# Designing a minibinder against a DUF4398 domain

The target is a DUF4398 domain-containing protein from unclassified Betaproteobacteria.

Target sequence: MISIFRRLTFIFLISQLTTISAFGQSDIQNRAESALAEARSLNEKARIGGARWIIAEEHLLAAEELVSNQLYSDGLETANKAIHFFTLGLKQKKEPLYEHR

Starting binder: NEILDKLDKAYDKVKGKDASVEDAIKAQKELEKLIEKLKDLKEIAETVKDALQEIQEKYKDDIKKGKFKNSAAREDLANLIKWAHEEVKEAQQ

Computed backbone of the complex, before any changes:
């Protein structure tokens, strides 16, 4: 009888821990995917404007690889670096002639 | 303006297709010296410092592989120098 109650309690506790872990993983996944979507939008704007830094492109590609491999924390950090460098390049919008050089 | 002139010279050195690894290293050291002179323009200096550190870290492995003549390294450094030049010019008008 005691063994049965301890087994049922353990199963409930594991189920709760699994639910919390899955919920936390879903949150970081959503944040990583949102940052990646923002980076993609900025990449397109920078591509059209001709002010796209190579380091920004490479951070975006790395973030896509990391997210595709379910490495969401690293993907989020890398996507944010891409966003940063795209933003620097977009501030240079006055002279978007790099592609013609 | 002394700062703008130094940035112009550094940009020309790095953007040229004949730019060497030595030219890139000299440009990085000139940016580090300019960061110290730009402390009165603190926001611009912090942005340049952070971006320069990221660019240096990114191309560190290429140096170990002997592939520093990668045009990507020259382009990203030139972009940072141009960004700094435009920001200093705007802030000093």
């Amino acid at each position: 009888m005691i063994s049965i109650f301890r087994r049922l309690t353990f199963i409930f506790l594991i189920s709760q821990l699994t639910t919390i872990s899955a919920f936390g993983q879903s949150d970081i996944q959503n944040r990583a995917e949102s940052a990646l979507a923002e980076a993609r939008s900025l990449n397109e704007k920078a591509r059209i404007g001709g002010a796209r830094w190579i380091i920004a492109e490479e951070h975006l590609l790395a973030a896509e690889e990391l997210v595709s491999n379910q490495l969401y924390s690293d993907g989020l950090e890398t996507a944010n670096k891409a966003i940063h460098f795209f933003t620097l390049g977009l501030k240079q919008k006055k002279e978007p002639l790099y592609e013609h050089r | 303006n002394e700062i703008l002139d130094k940035l112009d010279k550094a940009y020309d050195k790095v953007k040229g297709k004949d730019a060497s690894v030595e030219d890139a290293i000299k440009a990085q050291k000139e940016l580090e010296k300019l960061i110290e002179k730009l402390k009165d323009l603190k926001e611009i200096a912090e942005t340049v410092k952070d971006a320069l550190q990221e660019i240096q870290e990114k191309y560190k492995d290429d140096i170990k592989k002997g592939k520093f003549k990668n045009s990507a390294a020259r382009e990203d450094l030139a972009n940072l120098i141009k960004w700094a030049h435009e920001e200093v010019k705007e802030a000093q008008q």

All structures and effects on binding here are a prediction model's presumably reasonable guesses, not measurements.

## Around the target's Trp53, Ile54 and Ile55

The first mutant is K6E/A72S/K89E. The starting binder cannot be placed on the target with confidence, so the old residues have no contacts to describe. Predicted affinity rises, and this becomes the working design. Binder Ser72, in helix 4, rests against target Ile54, while neither new glutamate finds a steady partner. The serine contact or the more negative surface could be helping, but their effects can't be separated.

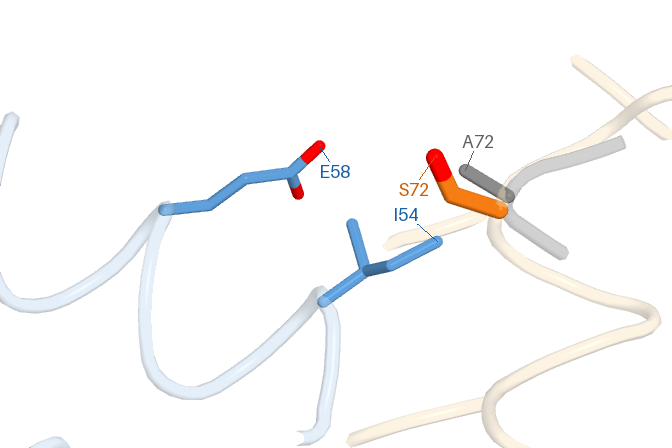
A72S near target Ile54 and Glu58, with the old side chain in gray, the new one in orange and the target's residues in blue. In every panel, a dashed line is a polar contact in that particular model; a bond that most other predictions lack is treated as absent in the text.

Next is K15R/D76N/L80I. Binder Lys15 has no regular partner, Asp76 packs against target Ile54 and Ile55 and hydrogen-bonds to their backbone, and Leu80 leans on target Trp53. Predicted affinity falls sharply, and the placement becomes uncertain. Asparagine may accept backbone hydrogen bonds less well than charged aspartate, though the change beside the tryptophan could also contribute.

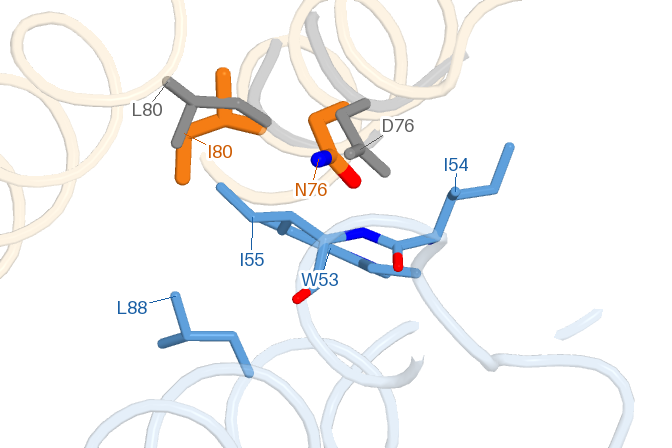
D76N and L80I overlaid on the earlier pose, with target Trp53, Ile54, Ile55 and Leu88.

In D12N/K42P/I55L, binder Asp12 and Lys42 have no lasting contacts, and the binder's Ile55, in helix 3, only grazes the target's Ile55. This mutant is expected to be a stronger binder and takes over as the working design. Leu55 now packs against that isoleucine, Asn12 and Pro42 stay unengaged, and binder Glu86 loses contact with target Lys93. Leucine branches farther from the backbone and may reach the greasy patch more easily, although it isn't tested alone.

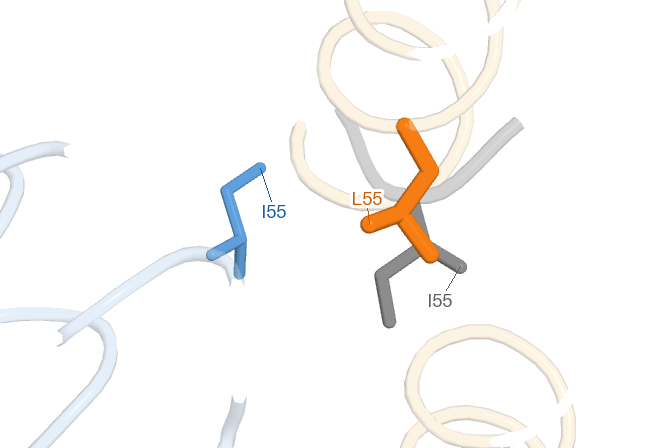
I55L beside target Ile55.

## The target's helical face and the loop beyond it

E54A is a single mutation in helix 3. Binder Glu54 hydrogen-bonds to target His59, packs against target Lys81 and Phe85, and forms a salt bridge with that lysine. Removing it brings a large fall in predicted affinity and leaves no reliable binding position. Glutamate probably does two jobs here, with its stem providing packing and its carboxylate meeting polar partners. Alanine's methyl group offers little of the first and none of the second.

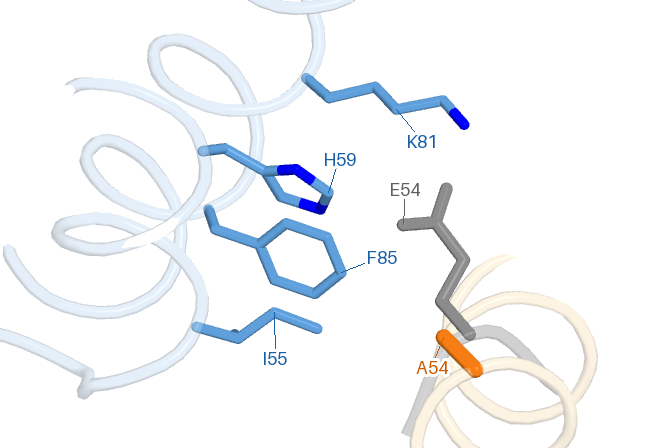
E54A overlaid on the earlier pose, with target Ile55, His59, Lys81 and Phe85.

L55K/K82M changes binder Leu55, which sits against target Ile55, and Lys82, which just brushes target Gln92. The result is expected to be a much weaker binder, with no dependable pose. A charge on the hydrophobic patch is a plausible cause, but methionine also gives up lysine's ability to donate hydrogen bonds to the target loop.

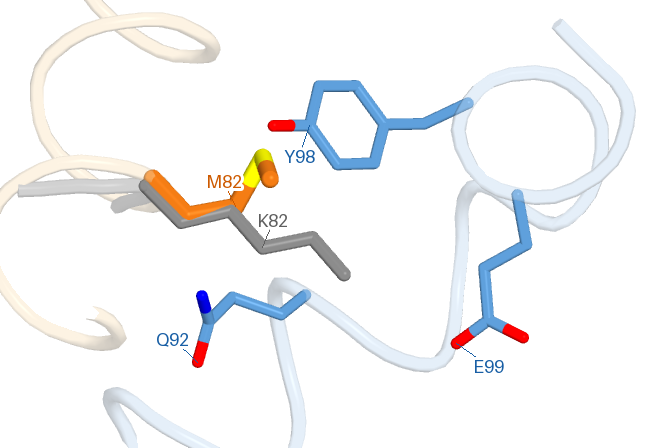
K82M overlaid on the earlier pose, with target Gln92, Tyr98 and Glu99.

T47I/N79D/E87K involves three contacting residues. Binder Thr47 touches target Leu88, Asn79 lies against target Trp53 and makes a backbone hydrogen bond with target Gln92, and Glu87 forms a salt bridge with target Lys91. Predicted affinity falls steeply, and the model can't settle on a complex. Lys87 would face a like charge, and Asp79 would bring a charge up to the tryptophan ring, so there are at least two suspects.

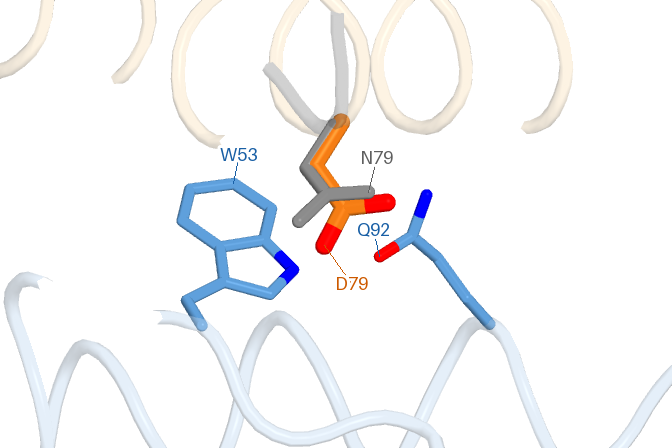
N79D overlaid on the earlier pose, with target Trp53 and Gln92.

E54D/E86L/E87K replaces three binder glutamates: Glu54 at target His59, Lys81 and Phe85, Glu86 against target Gln92, and Glu87 paired with target Lys91. A far weaker binder is expected, again without a trustworthy pose. Aspartate keeps the charge but is one carbon shorter and may not reach its partners. With the charge reversal at 87 also present, this doesn't prove that length matters.

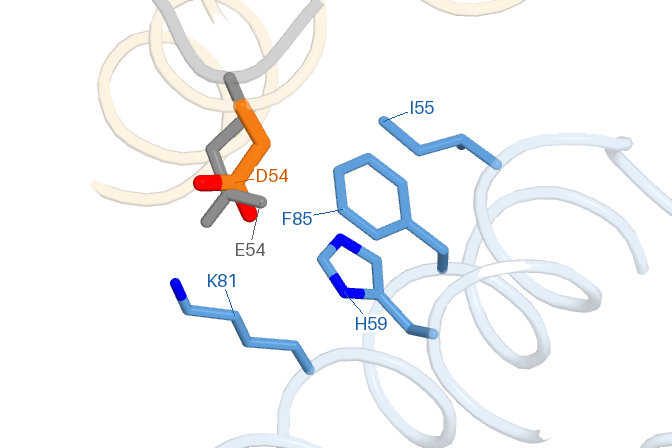
E54D with target Ile55, His59, Lys81 and Phe85.

In A51V/K58Q/E86K, binder Ala51 starts against target Phe85, Lys58 lies along target Ile55 and forms a salt bridge with target Glu58, and Glu86 touches target Gln92. Predicted affinity is essentially unchanged, so the working design stays. Each replacement keeps its packing partner, and Gln58 substitutes a hydrogen bond for the salt bridge. The pose shifts, with binder Lys82 gaining contact with target Gln92 and Asn79 losing its backbone hydrogen bond there. These positions seem adaptable, though gains and losses could be cancelling.

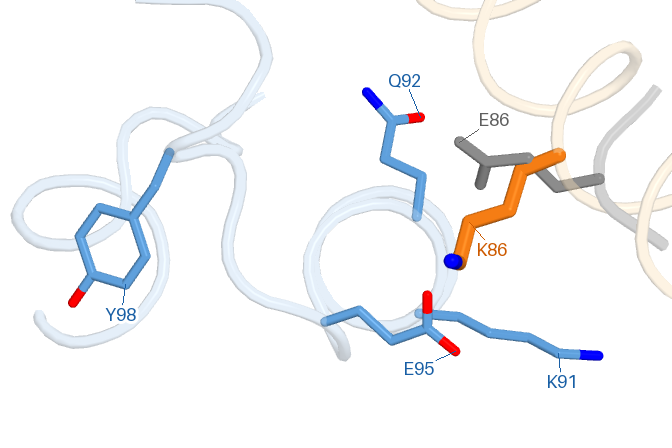
E86K with target Lys91, Gln92, Glu95 and Tyr98.

## The target's C-terminal tail and its neighbors

H85V/E86G alters adjacent residues in helix 4. Binder His85 has no steady contact, and Glu86 rests on target Gln92. Predicted affinity rises, and both mutations join the working design. Val85 packs against target Leu97, Gly86 skims target Lys93, binder Asp8 gains a salt bridge to target Arg101, and binder Lys58 adds packing with target Glu58. Meanwhile, binder Ala51 leaves target Phe85, and the binder's Asn79 backbone hydrogen bond and Glu87 salt bridge are lost. A small hydrophobic side chain next to a glycine may give the tail room to settle.

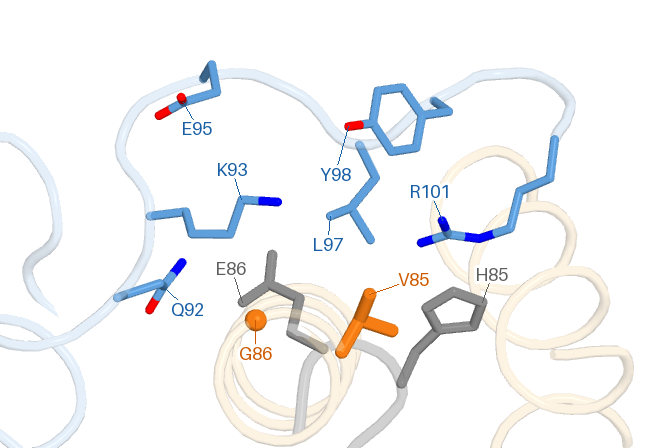
H85V and E86G with target Gln92, Lys93, Glu95, Leu97, Tyr98 and Arg101.

L80I comes alone this time, changing the binder leucine that lies on target Trp53. It is expected to be a weaker binder and isn't kept. Ile80 still touches the ring, and binder Leu4, Asp5 and Asp8 even gain contacts with target Tyr98, so the contacts don't explain the loss. Isoleucine's branch near the backbone may fit this helical site less comfortably.

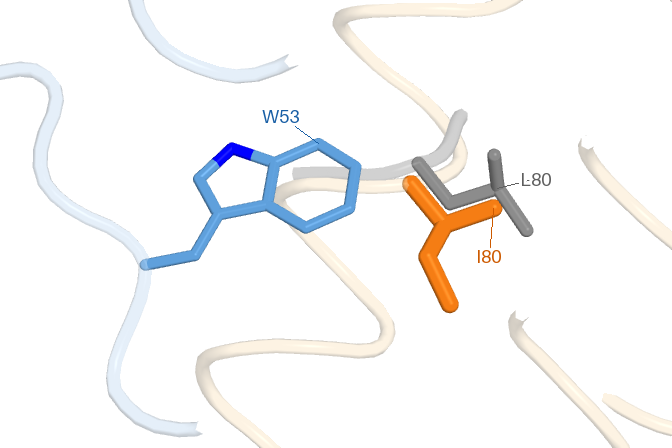
L80I beside target Trp53.

E54A/S72Y changes binder Glu54, currently packed on target Phe85 and salt-bridged to target Lys81, and Ser72, which touches target Ile54. There is a large fall in predicted affinity. Ala54 keeps only the phenylalanine contact, Tyr72 stays on the isoleucine, and the pose shifts. Binder Arg74 pairs with target Glu99, but binder Glu75 comes close to that same negative charge. Binder Asp8 loses target Arg101, and Asp76 loses target Trp53. Since E54A alone already lowers predicted affinity sharply, this says little about the tyrosine.

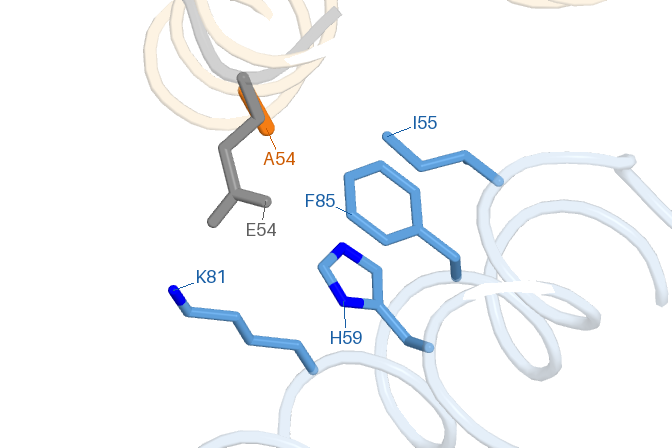
E54A with target Ile55, His59, Lys81 and Phe85.

With D5F/Y59I/E89F, the old residues are binder Asp5, salt-bridged to target Arg101, Tyr59, grazing target Ile54, Ile55 and Glu58, and Glu89, grazing target Lys93, Tyr98 and Arg101. Predicted affinity falls a long way, and no convincing pose remains. Two phenylalanines probably suit this positively charged stretch less well than two acids, and losing Tyr59 might also disturb the binder's own packing.

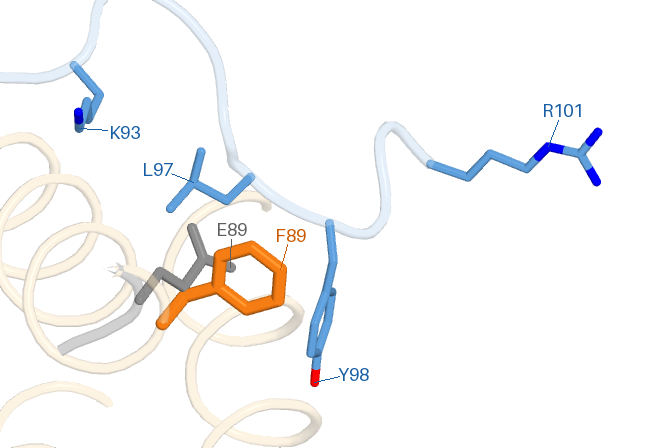
E89F with target Lys93, Leu97, Tyr98 and Arg101.

E75K/V85Y/G86K changes binder Glu75 on target Ile54, Val85 on target Leu97, and Gly86 at the edge of target Lys93. The mutant is expected to be a much weaker binder, and its position is unresolved. Lysine at 86 is tolerated in the earlier A51V/K58Q/E86K, so it isn't inherently unsuitable. Combined with a bulky Tyr85, however, it may crowd the tail, and the charge reversal at 75 could also matter.

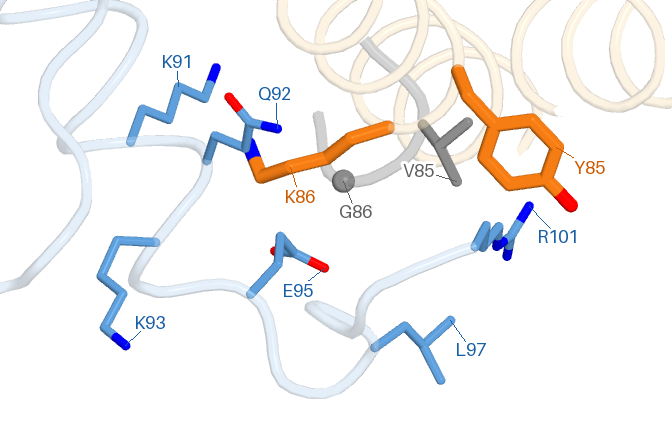
V85Y and G86K with target Lys91, Gln92, Lys93, Glu95, Leu97 and Arg101.

## Target Lys81 and Phe85, and the tail near helix 1

E54N alone replaces the binder glutamate that packs on target Phe85 and pairs with target Lys81. Predicted affinity falls heavily. Asn54 still touches the phenylalanine but no longer engages the lysine. Polarity alone seems insufficient, and the site probably wants glutamate's charge, its reach, or both.

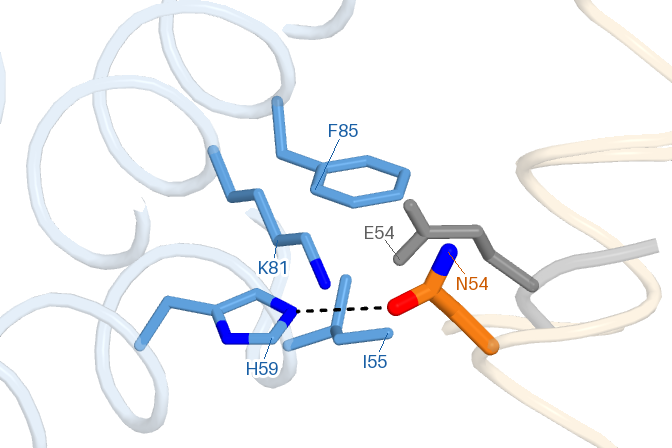
E54N with target Ile55, His59, Lys81 and Phe85.

In N12E/Y59H/L80V, binder Asn12 lightly touches target Tyr98 and Glu99, Tyr59 skims target Ile54, Ile55 and Glu58, and Leu80 packs against target Trp53. A far weaker binder is expected, with no clear docking arrangement. Glu12 could repel target Glu99, and Val80 is smaller than leucine and branched like the isoleucine tried there. The histidine's share is unknown.

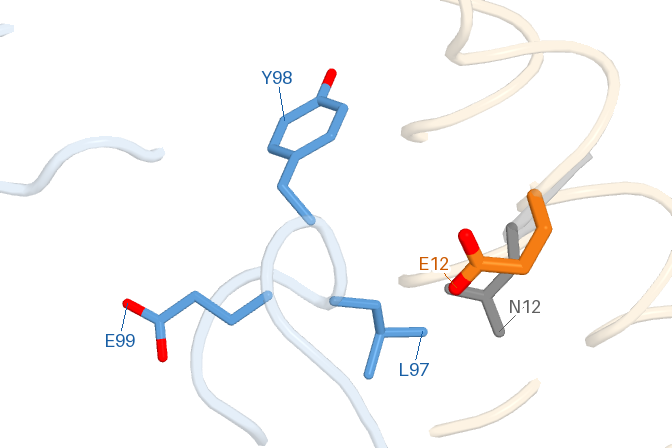
N12E with target Leu97, Tyr98 and Glu99.

D8A removes the binder aspartate in helix 1 that packs against target Arg101 and forms a salt bridge with it. Predicted affinity rises, making this the working design. Ala8 lightly touches target Leu97, Tyr98 and Glu99. Binder Ala51 regains target Phe85 and Glu87 regains its salt bridge to target Lys91, while Lys58 loses its packing with target Glu58. An exposed salt bridge to a chain end may be worth little, and a small, neutral, helix-friendly residue may let the tail lie more comfortably.

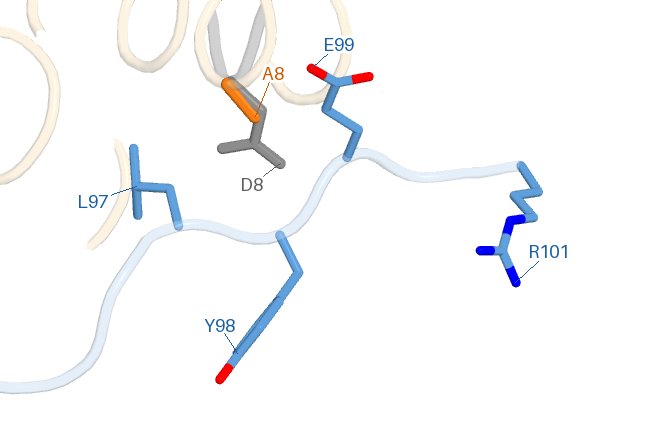
D8A with target Leu97, Tyr98, Glu99 and Arg101.

K9R/L55D/E75S changes binder Lys9, Leu55 and Glu75, which pack against target Glu99, Ile55 and Ile54, respectively. Predicted affinity falls sharply. Arg9 and Asp55 hold no steady contacts, and Ser75 hardly reaches the isoleucine. Binder Asp76 also loses target Trp53, and Lys82 loses a hydrogen bond to the backbone of target Lys93. Stripping cover from both isoleucines is a likely cause, and as with L55K, a charge at 55 seems a poor match.

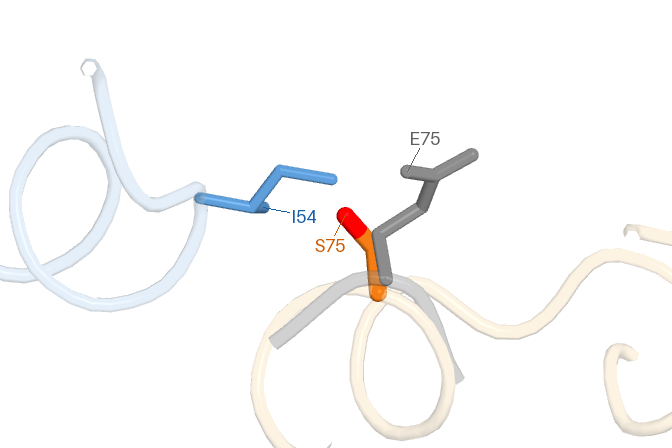
E75S beside target Ile54.

Y11K/E54R/E90K replaces binder Tyr11, which lies against target Leu97, Glu54, now packed on target Ile55 and Phe85 and hydrogen-bonded to target His59, and Glu90, which has no regular partner. This is expected to be a much weaker binder, and the model can't place it reliably. Arg54 would put a positive charge near target Lys81, while Lys11 gives up an aromatic surface for the leucine. Either could be responsible.

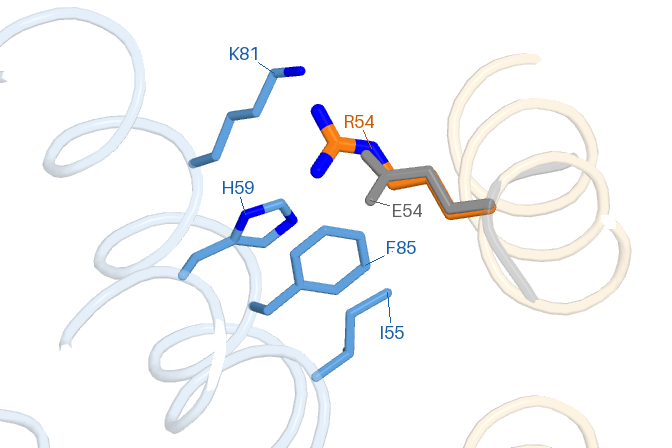
E54R overlaid on the earlier pose, with target Ile55, His59, Lys81 and Phe85.

## The whole interface

The best design overall is the D8A mutant, carrying K6E/D8A/D12N/K42P/I55L/A72S/H85V/E86G/K89E relative to the start. It is expected to be a far stronger binder than the starting sequence, and its interface is modelled with confidence.

Final binder: NEILDELAKAYNKVKGKDASVEDAIKAQKELEKLIEKLKDLPEIAETVKDALQELQEKYKDDIKKGKFKNSSAREDLANLIKWAVGEVEEAQQ

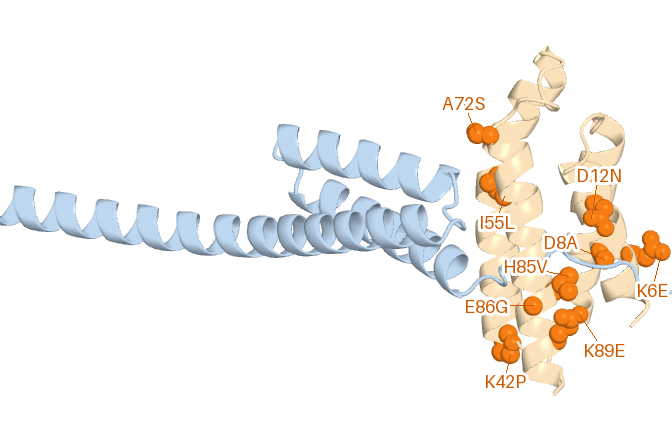
The whole final complex, with the target in pale blue, the binder in pale orange and side chains that differ from the start as orange spheres.

The predictions most clearly favor glutamate at binder position 54, near target His59, Lys81 and Phe85. Every mutant that replaces it has much lower predicted affinity, including the single changes to alanine and asparagine.

They also favor covering target Trp53, Ile54 and Ile55. Binder Leu80, preferred over isoleucine, joins Asn79 and Trp83 on the tryptophan. Leu55, Ser72 and Glu75 cover the isoleucines, whose backbone hydrogen-bonds to Asp76. Nearby, binder Thr47 and Ala51 meet target Leu88 and Phe85, while binder Lys58 and Glu87 pair with target Glu58 and Lys91.

For the tail, the favored arrangement has binder Tyr11 and Val85 against target Leu97, Lys82 hydrogen-bonding to the backbone of target Lys93 through Glu95, Lys9 and Asn12 at target Glu99, and small residues at 8 and 86.

The predictions argue against losing Glu54 or putting isoleucine at 80. More tentatively, because these mutations come in groups, they disfavor a charge at 55, a neutral amide at 76, lysine at 87, an acid at 12 and bulky residues at 85 and 86 together.